Interviewer: One methionine stands out on this target, ringed by aromatic side chains from the starting binder. The target is a DNA-binding MarR family transcriptional regulator: MTGIYDDALRPVGLKITQLSLLRALDRLGAATYKEIAAEVALDKTTISRNIKLLIDSGWVTISGEEDARYKVAKLSPSGIRMLRDAEPHWRNAQTQVEREMKKFLKGPAKAALLEALETLQQVGSERRG

The starting design is an 89-residue minibinder: SAFRAREKRELKKELKKAIRKFLKKNGFSSDFKKADERVEEAFDRAMAVVDEYFTEEDLENPDTLEEIADIILDALGPAVYNYYVSENA

The two are predicted to dock like this:
């Protein structure tokens, strides 16, 4: 399924879930998977799968290797650059959502609401009459 | 109050249906419970304003119906936009 955000992020090679993970790491600095899971609204399988993809892309590094519970994820320098490069694309998606919502509210939504209001007024008037 | 409770429920149902259609068109696919809650909250706030300024007799004027629609949509816009942004941030 393709969304406005995934479409807008395609030129930089990201999905919105991956951007969310990169942003979480930027906020946290260095974080275990448990700390990342507490920060984002994603399940552990989705986090694990996407962190692996981000490591394979060179955007995330892992250290603390003996016990998986203590492995620590962190943005690489290229991961930090990817966040910066993604920002204007994400902002364009936000602007597109606002524009599409204004069009919808001023057009189809208003027409449907007015039709409903007119119908209720007619039924109410007949009962009062 | 300009509308009876049943009438408000019918308007709310139509608004939820319209917003779900918009969300589906724009990439959301399944669980609309949070969106519905945001729509209901915005609708209830708008209806408090409508009840303050309009009576049942005012509803016979078509210009009043358009004004009421604008009040409702003005409350709904930010609620749905903020929902959309928060679910994709």
């Amino acid at each position: 399924m393709t969304g406005i955000y995934d479409d807008a992020l395609r030129p930089v090679g990201l999905k919105i879930t991956q951007l969310s993970l990169l942003r979480a790491l930027d906020r946290l600095g260095a974080a275990t998977y448990k700390e990342i899971a507490a920060e984002v609204a994603l399940d552990k399988t989705t986090i694990s799968r996407n962190i692996k993809l981000l490591i394979d892309s060179g955007w995330v590094t892992i250290s603390g290797e003996e016990d998986a519970r203590y492995k620590v994820a962190k943005l690489s320098p290229s991961g930090i650059r990817m966040l910066r490069d993604a920002e204007p694309h994400w902002r364009n998606a936000q602007t597109q959502v606002e524009r599409e919502m204004k069009k919808f509210l001023k057009g189809p939504a208003k027409a449907a609401l007015l039709e409903a209001l007119e119908t209720l007024q007619q039924v109410g008037s007949e009962r009062r009459g | 109050s300009a509308f009876r409770a049943r009438e408000k429920r019918e308007l709310k149902k139509e608004l939820k249906k319209a917003i779900r259609k918009f969300l589906k068109k724009n990439g959301f696919s399944s669980d609309f419970k949070k969106a519905d809650e945001r729509v209901e909250e915005a609708f209830d706030r708008a209806m408090a304003v409508v009840d303050e300024y309009f009576t049942e007799e005012d509803l016979e004027n078509p210009d009043t119906l358009e004004e009421i629609a604008d009040i409702i949509l003005d409350a709904l816009g930010p609620a749905v936009y903020n929902y959309y942004v928060s679910e994709n941030a």

How do they meet?

Designer: Every structure and outcome here is a computed prediction, with nothing measured. The binder's first and fourth helices lie along the target's helical surface. Binder F22, V80, Y81 and Y84 surround that methionine, M101, while other nonpolar residues cover target L113, L117 and L120. Binder carboxylates pair with target K110 and R128. Each mutant carries several swaps in the binder and is compared with the incumbent, the best design so far.

Interviewer: Is binding preserved, improved or reduced following F22M+L65H+A69L+Y84F?

Designer: Reduced, by prediction, so the start stays. M22 keeps target F104 but loses E100 and M101, and F84 leaves target Y5, V97 and M101. H65 brings a polar ring against target L117, while L69 retains the alanine's partners. The pose shifts, and thinner cover over M101 may be the cost.

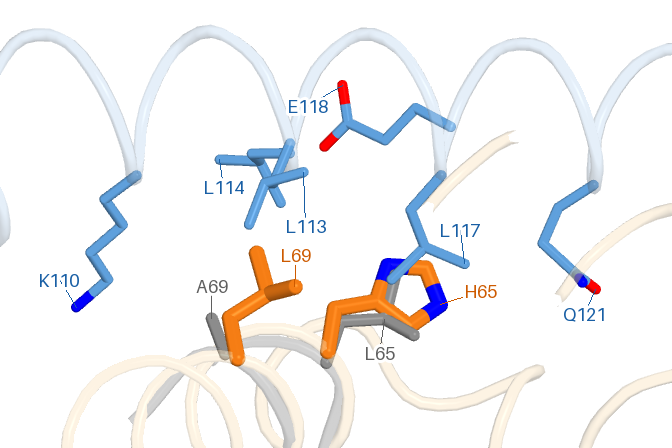
L65H and A69L near target L113, L114 and L117, with old side chains gray, new ones orange and target residues blue. The close-ups each come from a single predicted structure, whose polar contacts are dashed; the text follows the consensus of the predictions, so the two can differ.

Interviewer: Does A18Y+S29D+G77L make the binder stick better?

Designer: No, predicted binding stays roughly where it is, and the incumbent remains. Y18 reaches target F104 and A112, and L77 settles against target M101, K102 and L105, where glycine hardly made contact. Loop residue 29 stays clear either way. The added packing brings no evident gain.

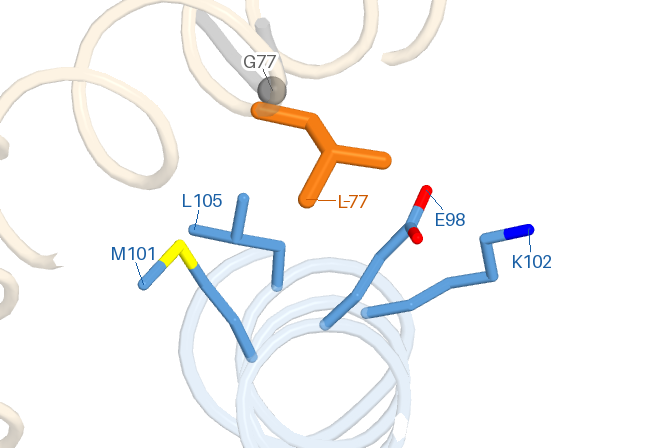
G77L beside target M101, K102 and L105.

Interviewer: Which way does I19M+G77E+N88K+A89V shift affinity?

Designer: Upward, the prediction says, making this the incumbent. In the first helix, flexible M19 rests on target F104, which isoleucine only grazed. In the fourth, E77 lies against target L105, and neighboring binder L73 gains L105 and A109. K88 gives up target Y5, and V89 finds no steady partner. Better cover around F104 and L105 may explain the gain, though no swap is isolated.

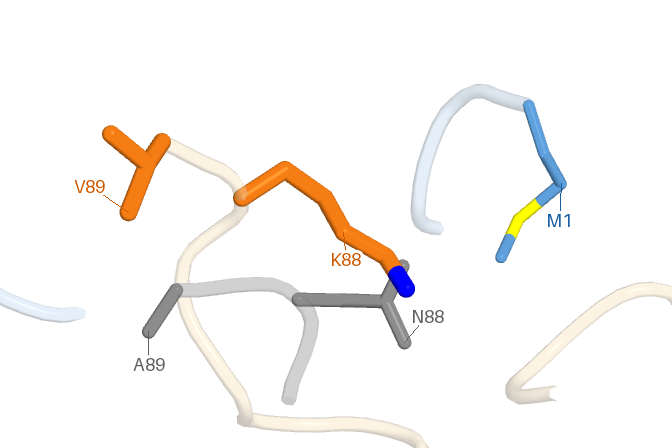
N88K and A89V with target M1.

Interviewer: Rate F3I+E7W+E56D+E87L as positive, negative or null for affinity.

Designer: Negative, and strongly so in the prediction. W7 spreads over target L117 and L120, but I3 lets go of L117. The shorter D56 loses the salt bridge to target R128, and L87 loses one to target R49. The pose moves. Those charge pairs plausibly matter more than the extra aromatic surface.

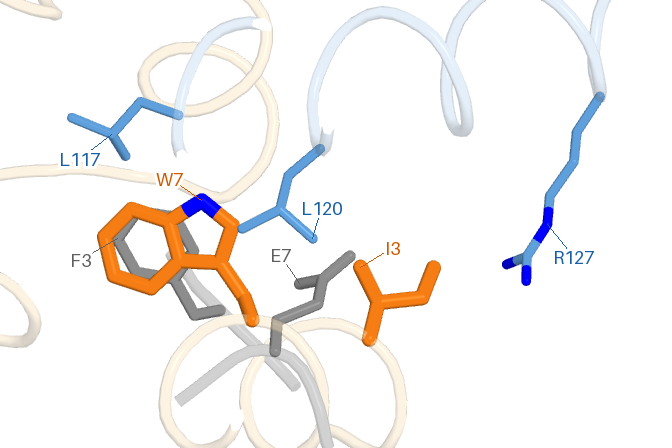
E7W and F3I near target L117, L120 and R127.

Interviewer: True or false: R4K+E7L+E66K+L76M would outperform the incumbent.

Designer: False, it is expected to fall far behind. L7 adds target L117, M76 meets target L105, and K4 no longer crowds the positive charge of target R127. However, K66 replaces the fourth helix's salt bridge to target K110 with a like charge, a likely liability, and the pose shifts.

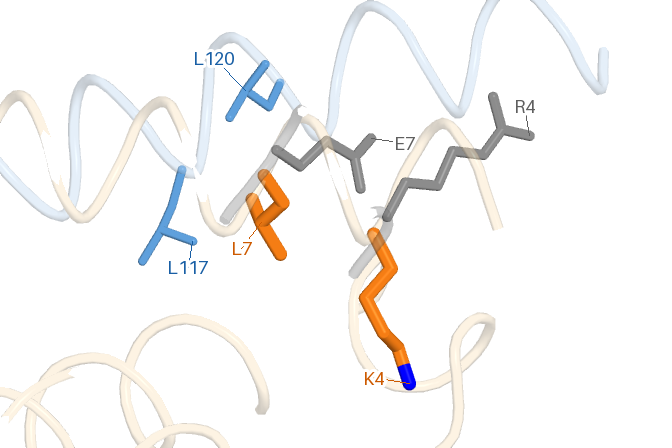
E7L and R4K near target L117 and L120.

Interviewer: What happens to binding following E7K+E56R+E60F+L73M?

Designer: It is sharply reduced in the prediction, with no reliable placement of the binder, so only the old contacts can guide us. E56 paired with target R128, which arginine should repel. E7 lay on target L120, E60 made a backbone hydrogen bond with target Q121, and L73 nestled among target L105, A109, K110 and L113.

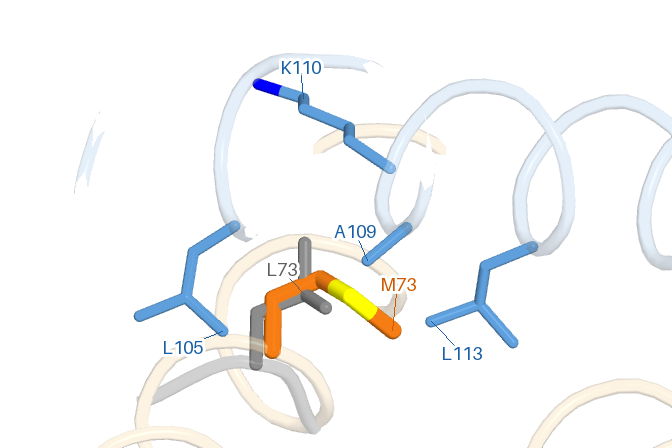
L73M overlaid on the earlier pose, with target L105, A109, K110 and L113.

Interviewer: Would F3L+L11V+E14M+L59T give a tighter grip?

Designer: No, modelled binding gets worse. L11 sat against target A116, L117 and L120, and the shorter valine scarcely reaches that patch, which may be the main loss. L3 keeps target L117, M14 moves from target A116 to A112 and L113, and T59 leans on target Q121 in a shifted pose.

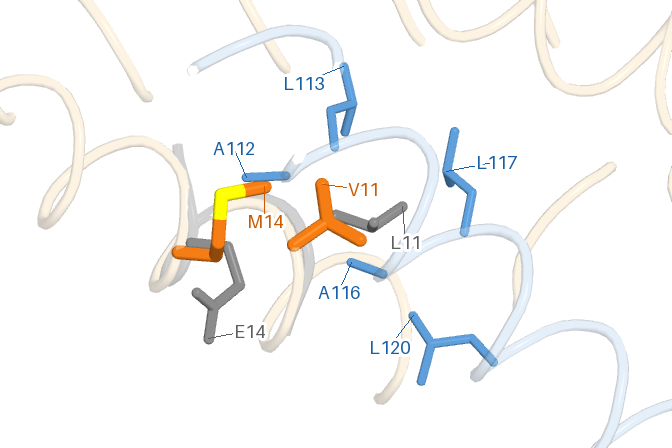
L11V and E14M near target A112, L113, L117 and L120.

Interviewer: Predict the direction of affinity with E14G+G27E+F28L.

Designer: Downward, by prediction. In the loop after the first helix, E27 hydrogen-bonds to the backbone of target G3, and L28 gains target Y5 and V97. But G14 loses target A116, and the pose changes. Glycine may weaken that helix, and the loop may miss its own flexible glycine.

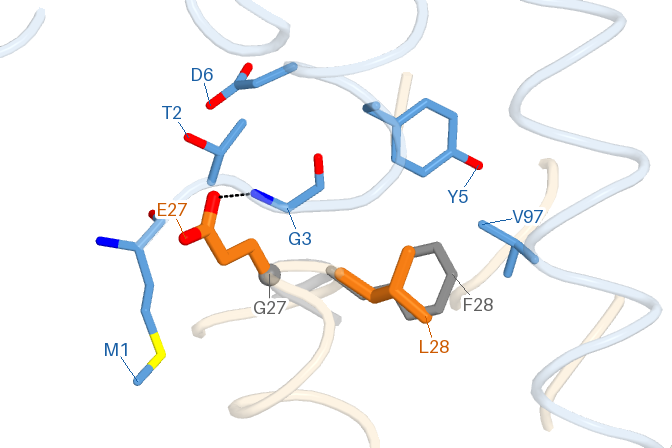
G27E and F28L near target G3, Y5 and V97.

Interviewer: Is D70P+L76P+Y84F positive, negative or null?

Designer: Heavily negative as computed, with no trustworthy pose. Proline lacks the backbone NH a helix needs, so two in the fourth helix probably disrupt it. D70's salt bridge to target K110 also goes. Y84 was tucked among target I4, Y5, V97, E100 and M101, but the prolines obscure what its hydroxyl is worth.

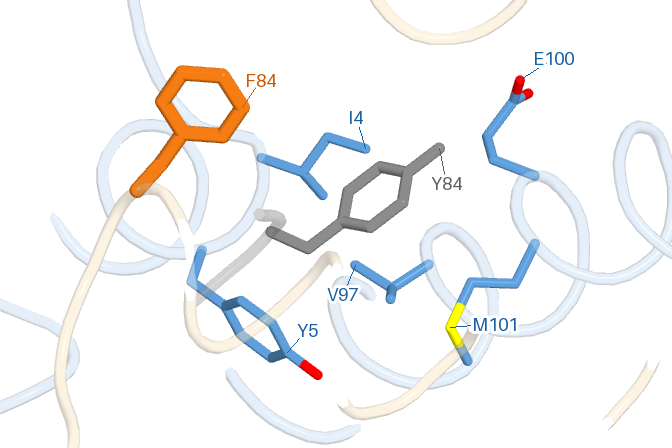
Y84F overlaid on the earlier pose, with target I4, Y5, V97, E100 and M101.

Interviewer: True or false: K16I+F28L+F54Y+Y81L beats the incumbent.

Designer: True, it is predicted to bind better and takes over. In the fourth helix, L81 gives up tyrosine's hydrogen bond to target Y5 and lies against target E98, M101 and K102. Loop residue L28 now contacts Y5, so the leucines may complement each other, whereas the earlier F28L mutant still had Y81. Binder I16 and Y54 have no lasting target contact.

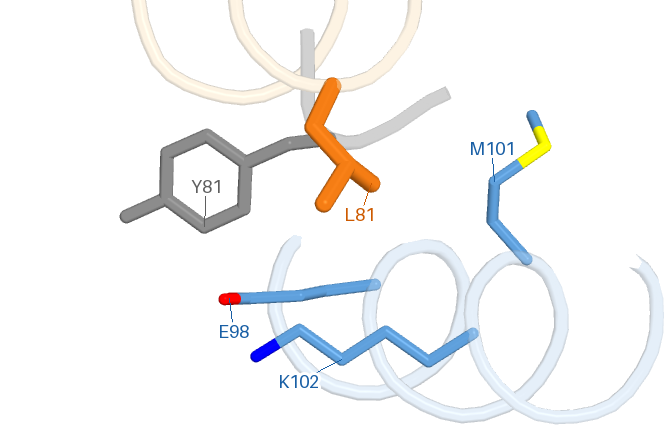
Y81L beside target E98, M101 and K102.

Interviewer: Does E14N+L28E+K88R preserve, improve or reduce binding?

Designer: It reduces predicted binding. L28 and K88 both rested on target Y5. E28 turns to target M1 and hydrogen-bonds with T2, while R88 makes a backbone hydrogen bond with target S20. N14 only brushes target A116. The new polar contacts apparently fail to repay the packing lost on Y5.

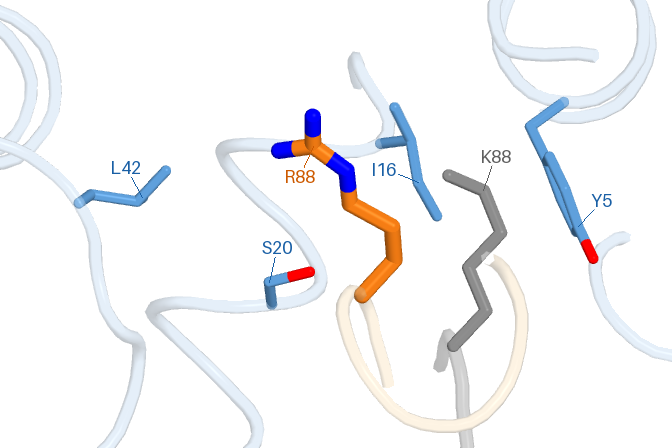
K88R near target Y5, I16 and S20.

Interviewer: Does the binder hold on better with E7W+V85I+V89A?

Designer: No, the prediction is weaker binding. W7 again covers target L117 and L120, but binder F3 loses both. I85 adds packing on target Q94 and E98. In the incumbent, terminal V89 has come to sit among target Y5, L19, R23 and W90, and alanine keeps only the backbone hydrogen bond to R23. Emptying that nook probably hurts.

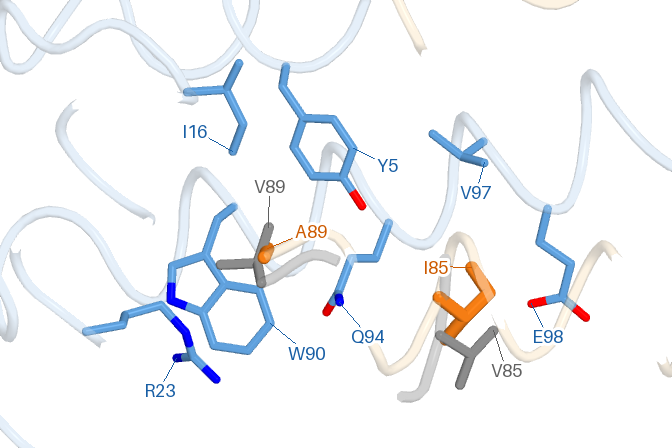
V89A and V85I near target Y5, R23, W90, Q94 and E98.

Interviewer: Where does F22G+L76I+V80N send affinity?

Designer: Downward, as modelled. F22's ring spanned target E100, M101 and F104, and glycine leaves almost nothing there. Polar N80 loses M101 too, while I76 keeps target L105. The pose shifts, which again suggests that M101 needs nonpolar cover.

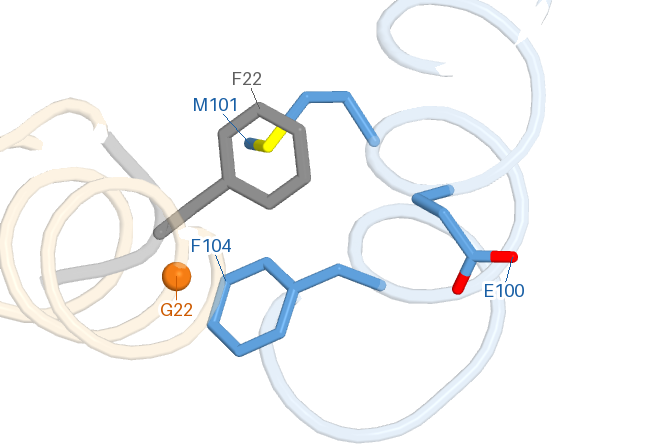
F22G beside target E100, M101 and F104.

Interviewer: How would you rate E7Y+E14P+M19R+E77N for affinity?

Designer: Negative, according to the prediction. Y7 takes target L117 and L120 as binder F3 loses them, echoing the tryptophan. R19 keeps target F104 but loses M101, and N77 leaves target L105. P14 may distort the first helix, and with the pose altered, the blame cannot be divided.

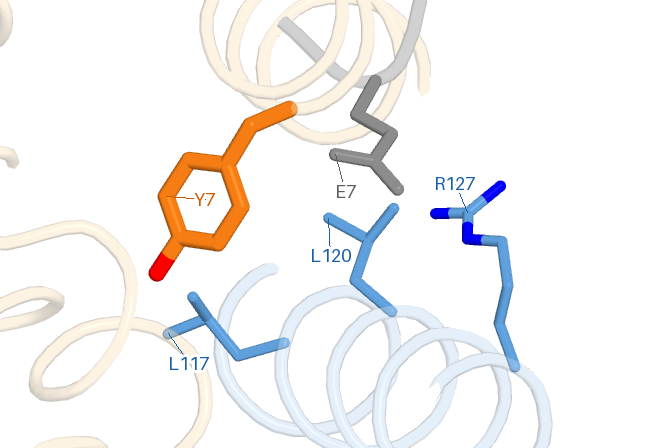
E7Y near target L117, L120 and R127.

Interviewer: True or false: F3W+R4D+E77M comes out ahead.

Designer: False, it is expected to underperform. M77 stretches over target K102, L105 and K106, but W3 retains target L117 without L120. D4 removes both the like charge and the packing at target R127, which now pairs with binder E7 instead of E56. At the far end, binder V89 loses target Y5. No single cause stands out.

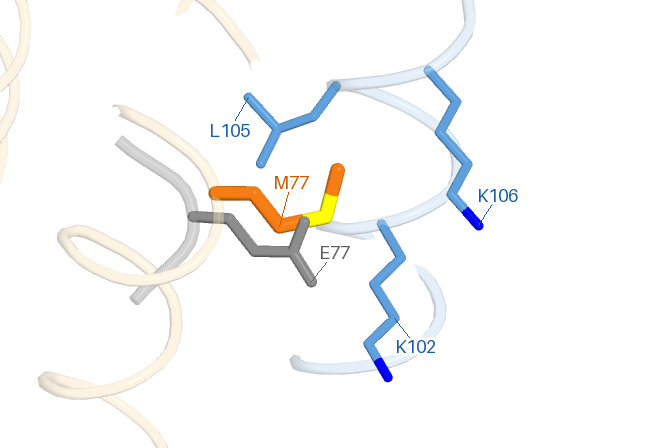
E77M beside target K102, L105 and K106.

Interviewer: How does binding fare following K24V+L28Y+E66R+I72A?

Designer: It is greatly reduced in the prediction. R66 touches target L114 but forfeits the K110 salt bridge, so both positive replacements here accompany large losses. A72 is too short to cover target L113 as isoleucine did. Y28 only skims target Y5, and V24 loses a faint contact with target M1.

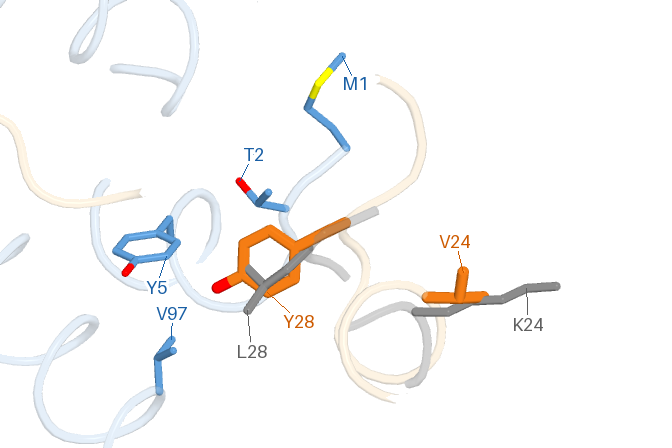
L28Y and K24V near target M1, Y5 and V97.

Interviewer: Will F3L+R38M+P62E make it stick better?

Designer: Yes, predicted binding improves, giving a new incumbent. The swapped residues' contacts don't explain why: L3 only grazes target L117 and L120, M38 stays off the target, and E62, replacing a proline in the fourth helix, approaches like-charged target E118. The benefit may be indirect, since binder L59 and E60 gain backbone hydrogen bonds with target Q121, and L73 regains target L105.

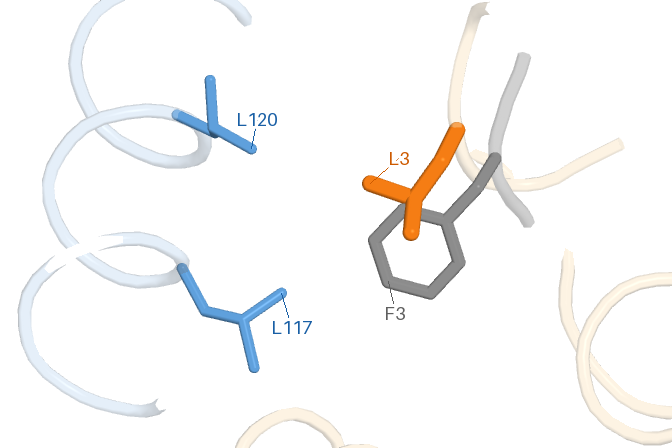
F3L near target L117 and L120.

Interviewer: Which direction does affinity take with E7D+L81E+V89I?

Designer: Downward, in the prediction. D7 keeps target L120. E81 forms a salt bridge with target K102, but sits near negative E98 and abandons M101, probably a poor trade. I89 stays on target L19 and W90 and picks up I16, while both it and binder K88 lose target Y5.

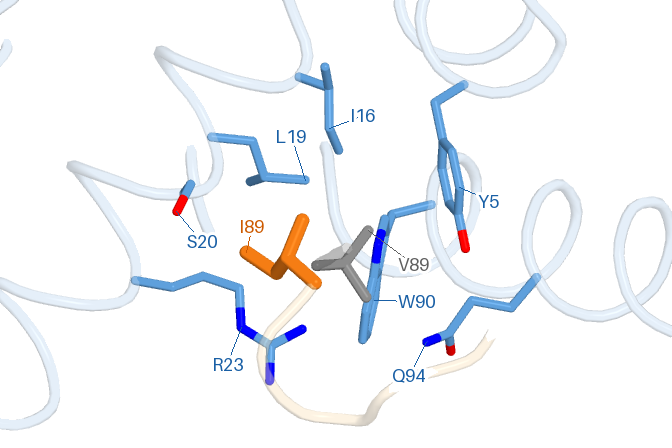
V89I near target Y5, I16, L19, R23 and W90.

Interviewer: Which design is best overall?

Designer: The one combining I19M+G77E+N88K+A89V, K16I+F28L+F54Y+Y81L and F3L+R38M+P62E. It is predicted to bind far better than the start, with a confidently modelled interface: SALRAREKRELKKELIKAMRKFLKKNGLSSDFKKADEMVEEAFDRAMAVVDEYYTEEDLENEDTLEEIADIILDALEPAVLNYYVSEKV

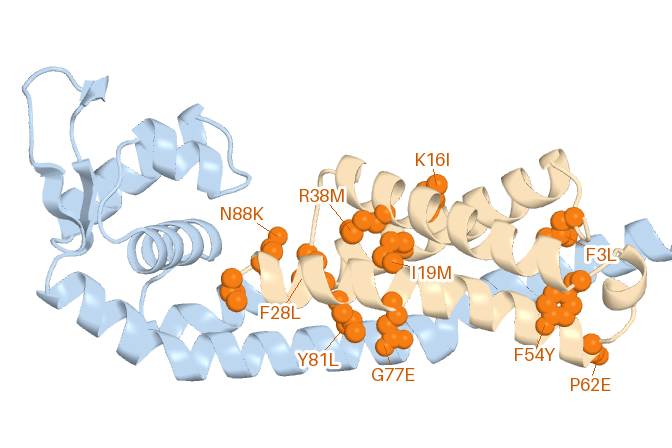
The final complex, with the target pale blue, the binder pale orange and side chains that differ from the start as orange spheres.

Interviewer: What does this target want from a binder?

Designer: The swaps come in groups, so individual preferences are inferences. The predictions favor a long nonpolar face. Binder L11, L15, L65, I68, A69, I72 and L73 cover the target's leucine-rich helix from L113 to L120. Binder M19, F22, V80, L81 and Y84 enclose target M101 and F104. Near target Y5, they favor leucine at binder 28, lysine at 88 and valine at 89, which also reaches target W90.

They also favor carboxylates facing the target's positive charges: binder E66 and D70 for K110, and E56 and E60 for R128. They disfavor reversing those charges, shrinking binder 11, 22, 72 or 89, making 80 or 81 strongly polar, and adding proline or glycine within helices. Every mutant that replaces binder E7 is predicted to bind worse, even with extra packing, so glutamate is the safer choice there.